# Editing an antibody against the mitochondrial 10 kDa heat shock protein

The antibody Fv considered here covers a patch of strands and adjoining loops on the mitochondrial 10 kDa heat shock protein. On this surface, a stretch of acidic and basic side chains lies beside a less charged area of valine, leucine, threonine and glutamine.

Target: MAAAIKKIIPMLDRILIQRAEALTKTKGGIVLPEKSIGKVLEGTVVAVGPGARNASTGNHIPIGVKEGDRVLLPEFGGTKVNLEGDEKQELILFRESDILAKLE

Starting design: VH: EVQLVESGGGLVQPGRSLRLSCAASGFTFDDHVMHWVRQAPGKGLEWVSGIAASGSYRGYADSVKGRFTISRDNAKNSLYLQMNSLRAEDTALYYCAKLDISVYVLSFYFGVWGQGTMVTVSS VL: DIQMTQSPSSVSASVGDRVTITCRATQGSEYSLAWYQQKPGKAPKLLIYALDTLESGVPSRFSGSGSGTDFTLTISSLQPEDFATYYCQQGDFFDFTFGGGTKVEIK

Computed backbone of the complex, before any changes:
């Protein structure tokens, strides 16, 4: 295994998120009802970029979440990062503006 | 040099309270999830609690839930563990640990540990 | 909850021996496994993360392997400084479990 890559550093206002395990079939193999498909999903922040640049100054605008924050995500969107690992866990890059809420 | 230094341990009677501190240096403290891990004398390692970098979320082992509170003061680069209603089974060396995350293969581990502070709960 | 069963609880070995320590999980990702070494009176030291990646400065005689729920730490030729207790660990942000430990003792 190549040992060269130790972290992903998101660019600008991108946020790397570990999305909560997707809903699977219930015990006994039954697929969940369509009503549950429309709900928002949870994730935990793995890494954050430096923030978008201010057009006037060129300085970064700090992102409003940090490592370990729990967030609400839209059902769809973001860019999946397909790395080796547990098939039950997914890494997704989102823009800060696409994050729906921070949970406390 | 990354350093974690725990303090606040001591001998206390059951039912009493104690507050542990961990001073962090050598890294950007407020960018990292932090944890407490304990080890009873002669026993193995037991995860106790963790806190998000911002302080927004806290996790606890079932054995301490409701009695222990993790907190942080990012302005002081300090992590805390408030331990209430202490029991004999809480007797342990308490370590402060920094979470590390590898994303090439997603994994979570503790790359940096303090030396620990001893808590003894005895009648 | 993930439970980790580590075996053996102790092993007596001589310098130069090959030592194998196993860890079994009830479930989990094979890639989130880490191994720690702890010497008496010292904090744990990370040896291996992400199943099989050696931490910087760890001698190549240490190796990790496994798949599914069965994991192995191997010391190919035991050295005097390797007499210690070893722990496996899995976890995710705020939910961590350690194995019970394996004490490697001089025979």
């Amino acid at each position: 295994m190549a040992a060269a890559i130790k972290k992903i550093i998101p660019m600008l206002d991108r946020i790397l998120i570990q999305r909560a395990e997707a809903l699977t079939k219930t015990k006994g193999g039954i697929v969940l009802p369509e009503k549950s498909i429309g709900k928002v999903l949870e994730g935990t922040v793995v890494a954050v970029g430096p923030g978008a640049r201010n057009a006037s100054t060129g300085n970064h605008i700090p992102i409003g979440v940090k490592e370990g924050d729990r967030v609400l995500l839209p059902e769809f969107g973001g860019t999946k990062v397909n790395l080796e690992g547990d098939e039950k866990q997914e890494l997704i890059l989102f823009r800060e503006s696409d994050i729906l809420a921070k949970l406390e | 040099e990354v350093q974690l230094v725990e303090s606040g341990g001591g001998l206390v009677q059951p039912g009493r309270s104690l507050r542990l501190s961990c001073a962090a240096s050598g890294f950007t403290f407020d960018d990292h999830v932090m944890h407490w891990v304990r080890q009873a004398p002669g026993k193995g390692l037991e995860w106790v609690s963790g806190i998000a970098a911002s302080g927004s979320y806290r996790g606890y082992a079932d054995s301490v839930k409701g009695r222990f509170t993790i907190s942080r003061d990012n302005a002081k680069n300090s992590l805390y563990l408030q331990m209430n209603s202490l029991r004999a089974e809480d007797t342990a060396l308490y370590y402060c640990a920094k979470l590390d995350i590898s994303v090439y293969v997603l994994s979570f581990y503790f790359g940096v540990w303090g030396q620990g502070t001893m808590v003894t709960v005895s009648s | 909850d993930i439970q980790m069963t580590q075996s053996p609880s102790s092993v007596s070995a001589s310098v130069g021996d090959r030592v194998t320590i196993t860890c079994r999980a009830t479930q989990g990702s094979e890639y989130s496994l880490a191994w720690y070494q702890q010497k008496p009176g010292k904090a744990p030291k990370l040896l291996i993360y992400a199943l099989d990646t050696l931490e910087s400065g760890v001698p190549s005689r240490f190796s990790g392997s496994g798949s599914g729920t069965d994991f192995t730490l191997t010391i190919s030729s035991l050295q005097p400084e390797d007499f210690a207790t070893y722990y496996c660990q899995q976890g995710d942000f705020f939910d961590f479990t350690f194995g019970g430990g394996t004490k490697v003792e001089i025979k």

HC and LC mark the antibody's heavy and light chains, and residues with neither prefix belong to the target. Numbering is sequential along each chain. All structures and outcomes are computed predictions, with no measurements behind them.

At the start, CDR-H1 and CDR-H2 meet the stretch from Lys66 to Arg70. CDR-H3 reaches Gln18, Val46 and nearby loops, while CDR-L3 rests on Thr44, Val46 and Gly68. Each variant is built on the running best, and its edits are carried forward only if it improves on that design.

## Variant 1

Under HC Ala53 to Lys and HC Val103 to Phe, predicted affinity moves sharply downward. HC Ala53 lies against Lys66 and shares a backbone hydrogen bond with Glu67, while HC Val103 touches Lys7, Ile8 and Leu16. The variant has no reliable pose, so repulsion from Lys66 and crowding by the new ring are only possibilities.

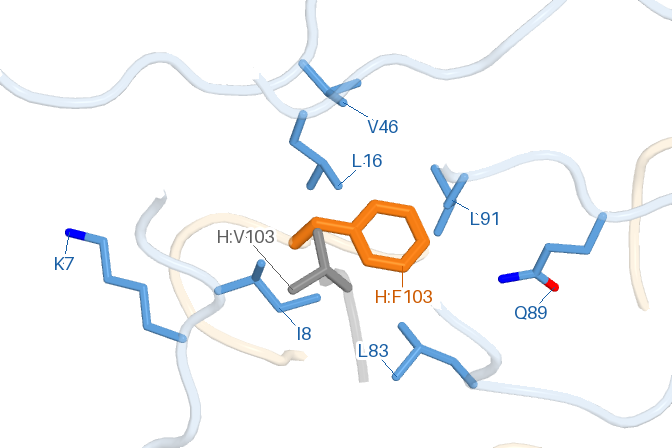
HC Val103 to Phe near Lys7, Ile8 and Leu16, with the old side chain gray, the new one orange and target residues blue. Here and below, any dashes link polar atoms that lie close in one sampled model; a bond that most other predictions lack is treated as absent in the text.

## Variant 2

With LC Ser29 to Ile and LC Tyr31 to Ile, the antibody is predicted to associate less readily than the running best. LC Ser29 has no lasting contact, and LC Tyr31 only grazes Asp86. These contacts do not explain the loss, and the new pose is uncertain.

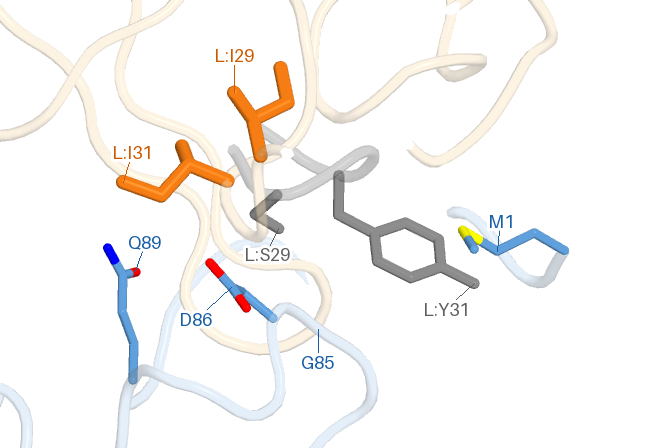
LC Ser29 to Ile and LC Tyr31 to Ile, overlaid on the earlier pose near Asp86 and Gln89.

## Variant 3

Tighter binding is computed for HC Ser102 to Gly with LC Phe93 to Trp. LC Trp93 keeps the phenylalanine's packing on Thr44, Val46 and Gly68, extends to Val45 and Glu67, and hydrogen-bonds to Gln18. Its broader ring and NH donor plausibly suit this partly polar surface. The glycine gives up a faint contact with Lys6 and may also contribute. Both edits are kept.

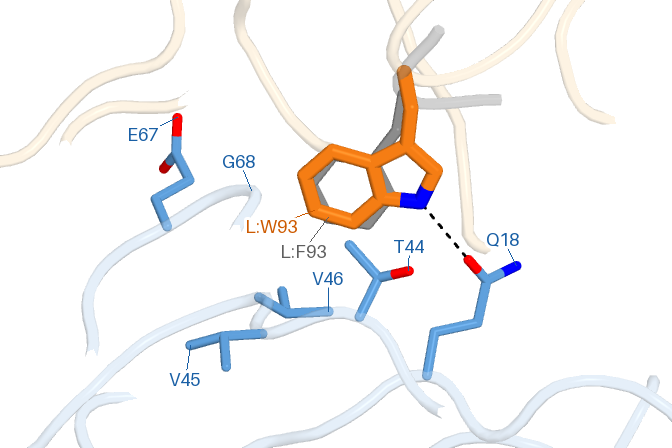
LC Phe93 to Trp among Gln18, Thr44, Val46 and Gly68.

## Variant 4

Modelling suggests that HC Val103 to Glu with LC Phe94 to Thr hinders recognition of the target. The glutamate still touches Lys7 but loses Ile8, and the threonine loses the ring's glancing contacts with Gly68 and Arg70. Reduced nonpolar packing at either site could be responsible.

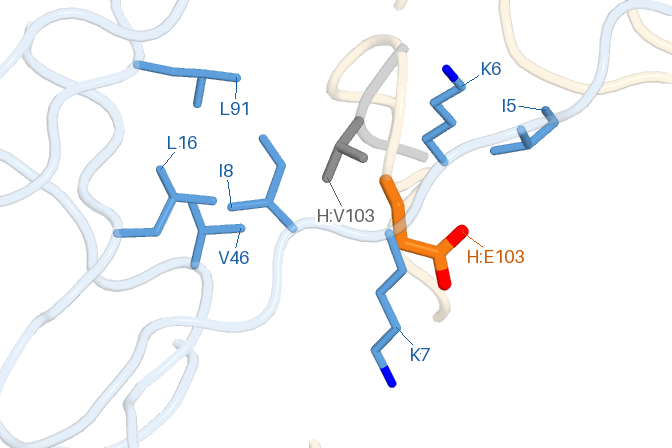
HC Val103 to Glu near Lys7, Ile8 and Leu16.

## Variant 5

The variant with HC Leu106 to Pro and HC Phe108 to Val is predicted to perform far worse than the running best. HC Leu106 rests on Gln18 and Leu91, and HC Phe108 brushes Gln18. No dependable pose emerges after the edits. Proline may distort CDR-H3, and both replacements offer less packing surface.

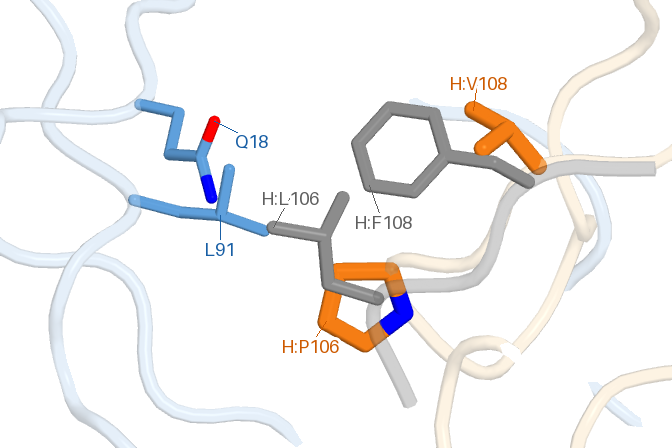
HC Leu106 to Pro and HC Phe108 to Val, overlaid on the earlier pose beside Gln18 and Leu91.

## Variant 6

For HC Ala53 to Val with HC Tyr104 to Asp, the prediction is, in short, much worse. HC Tyr104 lies against Leu83 and Glu84 and hydrogen-bonds to the latter, which aspartate could repel. Branched valine could also disturb the close backbone approach of HC Ala53 to Glu67. Without a trustworthy pose, both ideas remain inferences.

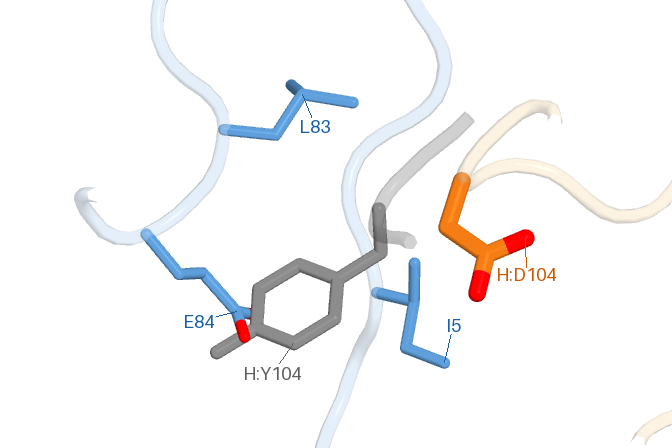
HC Tyr104 to Asp near Ile5, Leu83 and Glu84.

## Variant 7

Under HC Ile101 to Pro and LC Thr53 to Asn, expected affinity falls steeply. HC Ile101 leans on Glu67, whereas LC Thr53 has no persistent contact. The variant cannot be placed confidently, but proline's restricted backbone may again misshape CDR-H3.

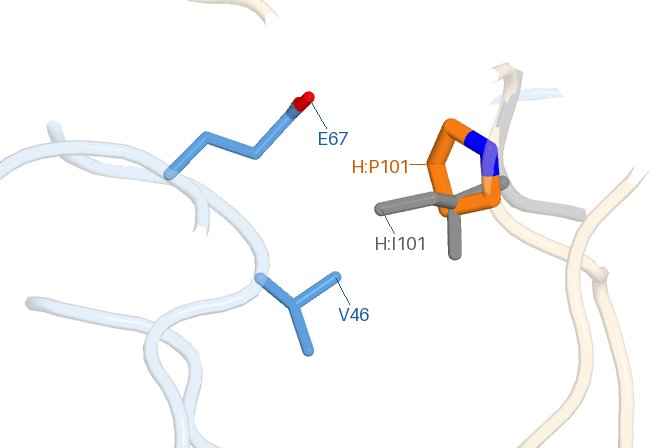
HC Ile101 to Pro, overlaid on the earlier pose beside Val46 and Glu67.

## Variant 8

With HC Asp100 to Ser and HC Ile101 to Leu, the antibody is predicted to associate more readily than the running best. Leucine preserves the Glu67 contact, and neither residue at HC position 100 steadily touches the target.

The contact changes lie elsewhere. HC Leu106 trades Leu91 for Val46 and gains a backbone hydrogen bond to Gln89, while HC Val103 leaves Lys7 and HC Ser54 leaves Lys66. CDR-H3 may therefore settle into a better fit. Both edits are kept.

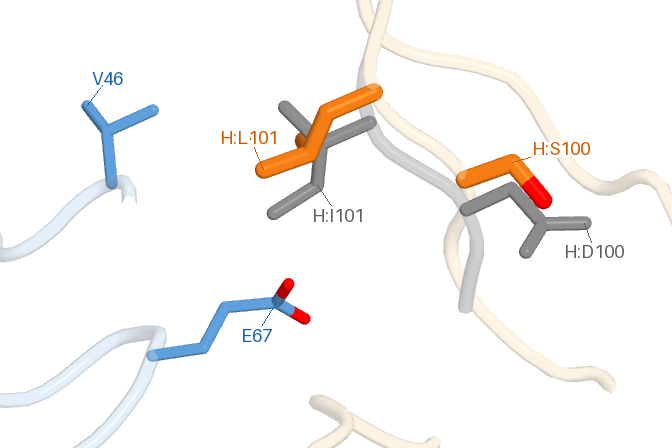
HC Asp100 to Ser and HC Ile101 to Leu, shown with Val46 and Glu67.

## Variant 9

For HC Ala52 to Ser with LC Phe94 to Tyr, computed binding is tighter. Each edit adds a hydroxyl while preserving contact with Gly68. HC Ser52 now touches and hydrogen-bonds to Asp69, LC Tyr94 bonds to the Gly68 backbone, and HC Ser54 regains Lys66. The hydroxyls appear to satisfy nearby polar groups with little added bulk, though their contributions cannot be separated. Both edits are kept.

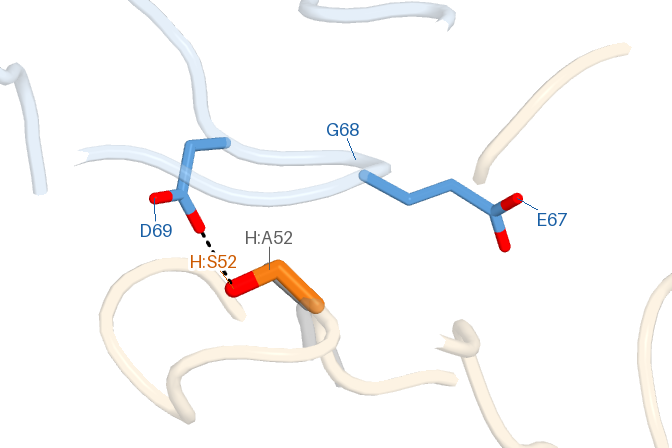
HC Ala52 to Ser beside Glu67, Gly68 and Asp69.

## Variant 10

Modelling suggests that HC Val33 to Tyr with HC Tyr57 to Asp severely hinders recognition. HC Val33 meets Glu67 through packing and a backbone hydrogen bond. HC Tyr57 lies across Arg70 and Glu104 and hydrogen-bonds to the arginine. The new pose is unresolved, but crowding at Glu67, loss of the ring or repulsion from Glu104 could each matter.

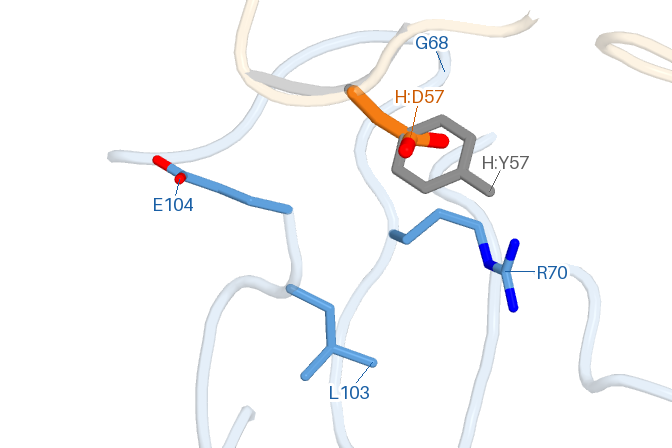
HC Tyr57 to Asp, overlaid on the earlier pose near Arg70 and Glu104.

## Variant 11

The variant with HC Asp31 to Ser and HC Tyr57 to Phe is predicted to perform about on par with the running best. Serine loses the salt bridge to Lys66 and only skims Glu67. Phenylalanine loses the hydrogen bond to Arg70 but still covers Arg70 and Glu104, suggesting that the ring matters more than its hydroxyl. Neither edit is kept.

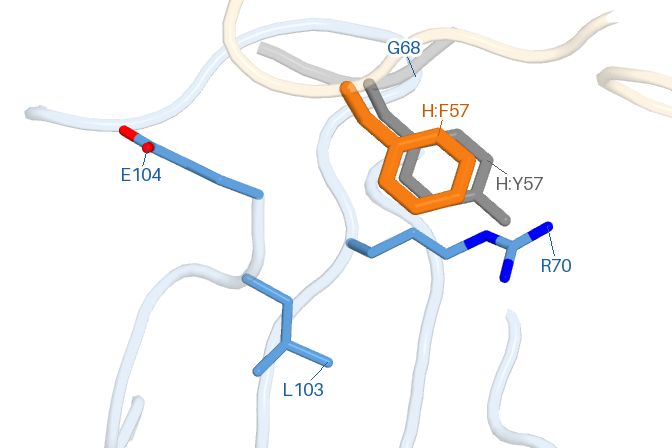
HC Tyr57 to Phe near Arg70 and Glu104.

## Variant 12

For HC Val105 to Arg with HC Leu106 to Ser, the predicted verdict is far worse. HC Val105 only brushes Glu84, Asp86 and Gln89, but HC Leu106 engages Gln18, Val46 and Gln89. Neither replacement holds a contact, and the antibody shifts on the target. Losing the leucine may remove an anchor, or the long arginine may not fit.

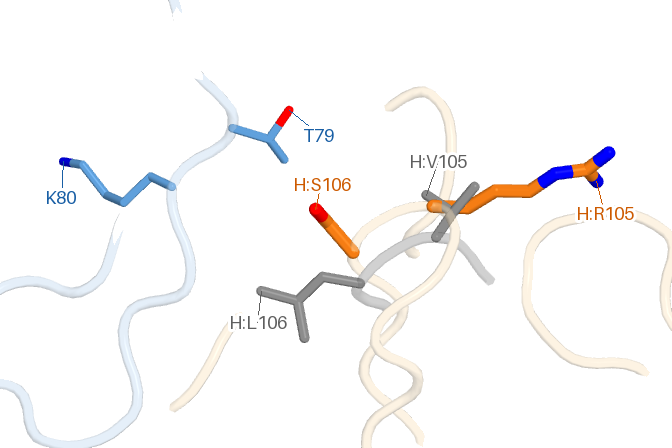
HC Val105 to Arg and HC Leu106 to Ser near Thr79 and Lys80, with the earlier antibody overlaid on the new pose.

## Variant 13

Under HC Ser54 to Arg and HC Phe108 to Tyr, predicted affinity drops greatly. Arginine replaces the serine's hydrogen bond to Asp69 with a salt bridge, and tyrosine turns a faint Gln18 contact into a hydrogen bond. However, the arginine also approaches positively charged Lys102. That repulsion, or the cost of burying polar groups, may outweigh the new bonds.

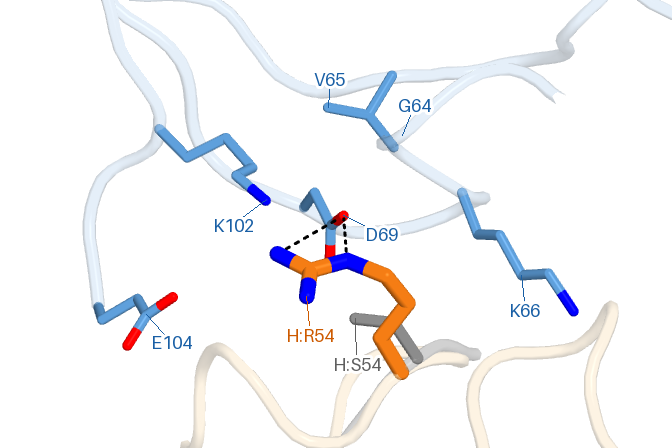
HC Ser54 to Arg among Val65, Lys66, Asp69 and Lys102.

## Variant 14

With HC Asp30 to Glu and HC Ser56 to Thr, the antibody is expected to associate about as readily as the running best. Glutamate retains the salt bridge to Lys66, though the backbone hydrogen bond disappears. Threonine retains the bond to Asp69 and adds packing against Lys102. The preserved charge and hydroxyl probably explain the tolerance. Neither edit is kept.

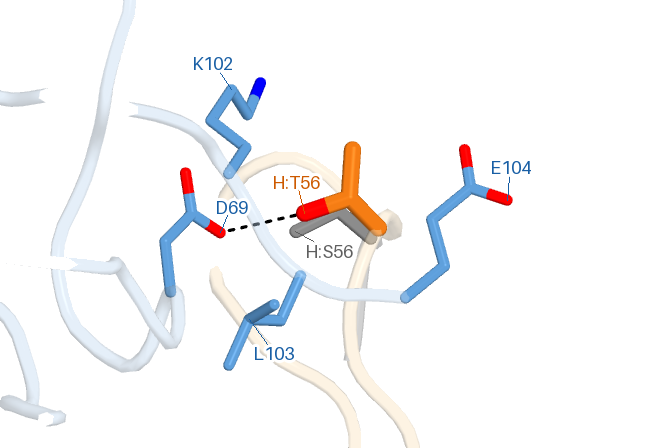
HC Ser56 to Thr beside Asp69 and Lys102.

## Variant 15

Much weaker binding is computed for HC Ser52 to Leu with HC Tyr57 to Gly. Leucine cannot reproduce the serine's hydrogen bond to Asp69 and may crowd Gly68. Glycine removes the ring covering Arg70 and Glu104. Either could be costly, though no reliable pose shows how.

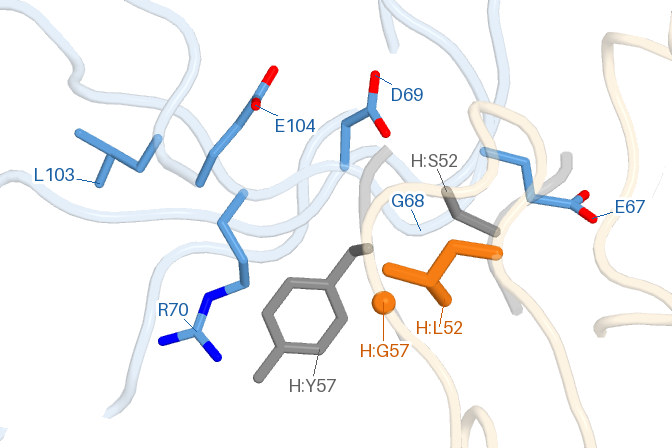
HC Ser52 to Leu and HC Tyr57 to Gly near Gly68, Asp69, Arg70 and Glu104.

## Variant 16

Modelling suggests that HC Asp31 to Lys with HC Leu106 to Thr strongly hinders recognition. The pose is uncertain, and Variant 11 argues against blaming the lost Lys66 salt bridge alone. The new lysine may repel Lys66, while the shorter threonine may fail to span Gln18 and Val46.

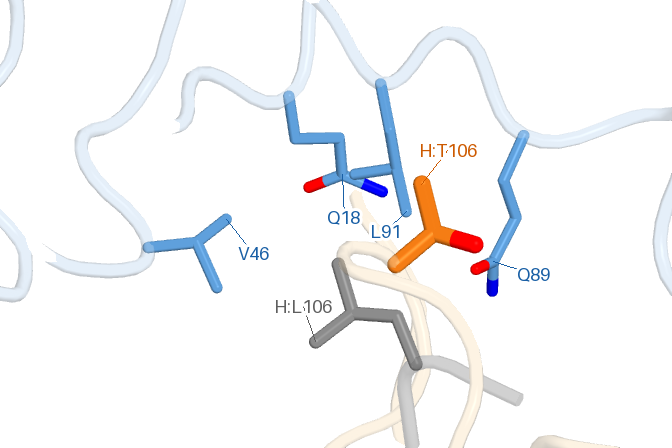
HC Leu106 to Thr, overlaid on the earlier pose near Gln18, Val46 and Gln89.

## What the target asks of a binder

The overall best is Variant 9, which also carries the edits of Variants 3 and 8. It is predicted to bind far better than the start, with moderate confidence in the modelled interface.

Final design: VH: EVQLVESGGGLVQPGRSLRLSCAASGFTFDDHVMHWVRQAPGKGLEWVSGISASGSYRGYADSVKGRFTISRDNAKNSLYLQMNSLRAEDTALYYCAKLSLGVYVLSFYFGVWGQGTMVTVSS VL: DIQMTQSPSSVSASVGDRVTITCRATQGSEYSLAWYQQKPGKAPKLLIYALDTLESGVPSRFSGSGSGTDFTLTISSLQPEDFATYYCQQGDWYDFTFGGGTKVEIK

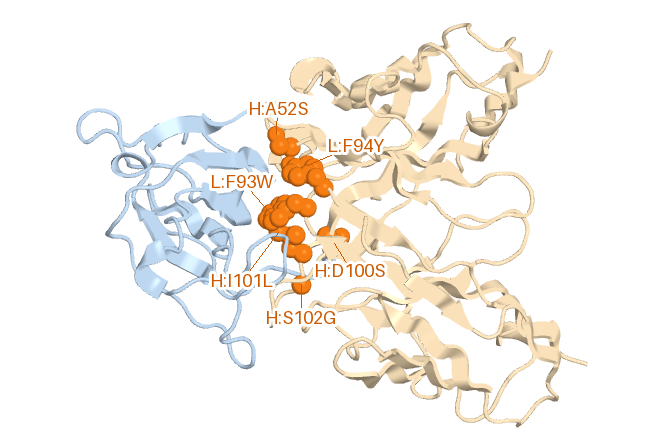
The final complex, with the target pale blue, the antibody pale orange and side chains that differ from the start as orange spheres.

Along Lys66 to Asp69, the predictions favor an acid at HC position 30, compact HC Val33 and HC Ala53 against Glu67, and small hydroxyl side chains at HC positions 52, 54 and 56 around Asp69. The salt bridge from HC Asp31 appears dispensable.

They also favor aromatic rings: LC Trp93 over Thr44 to Val46, LC Tyr94 at Gly68, and tyrosine or phenylalanine at HC position 57 against Arg70 and Glu104. In CDR-H3, the preferred combination has HC Leu101 on Glu67 and HC Leu106 on Gln18 and Val46, alongside HC Ser100, HC Gly102 and HC Val103.

The predictions disfavor proline in CDR-H3, bulky residues at HC positions 33 and 52 to 54, loss of the ring at HC position 57 or of HC Leu106, and charges placed near like charges on the target. Because every variant pairs its edits, each preference for a single position remains an inference.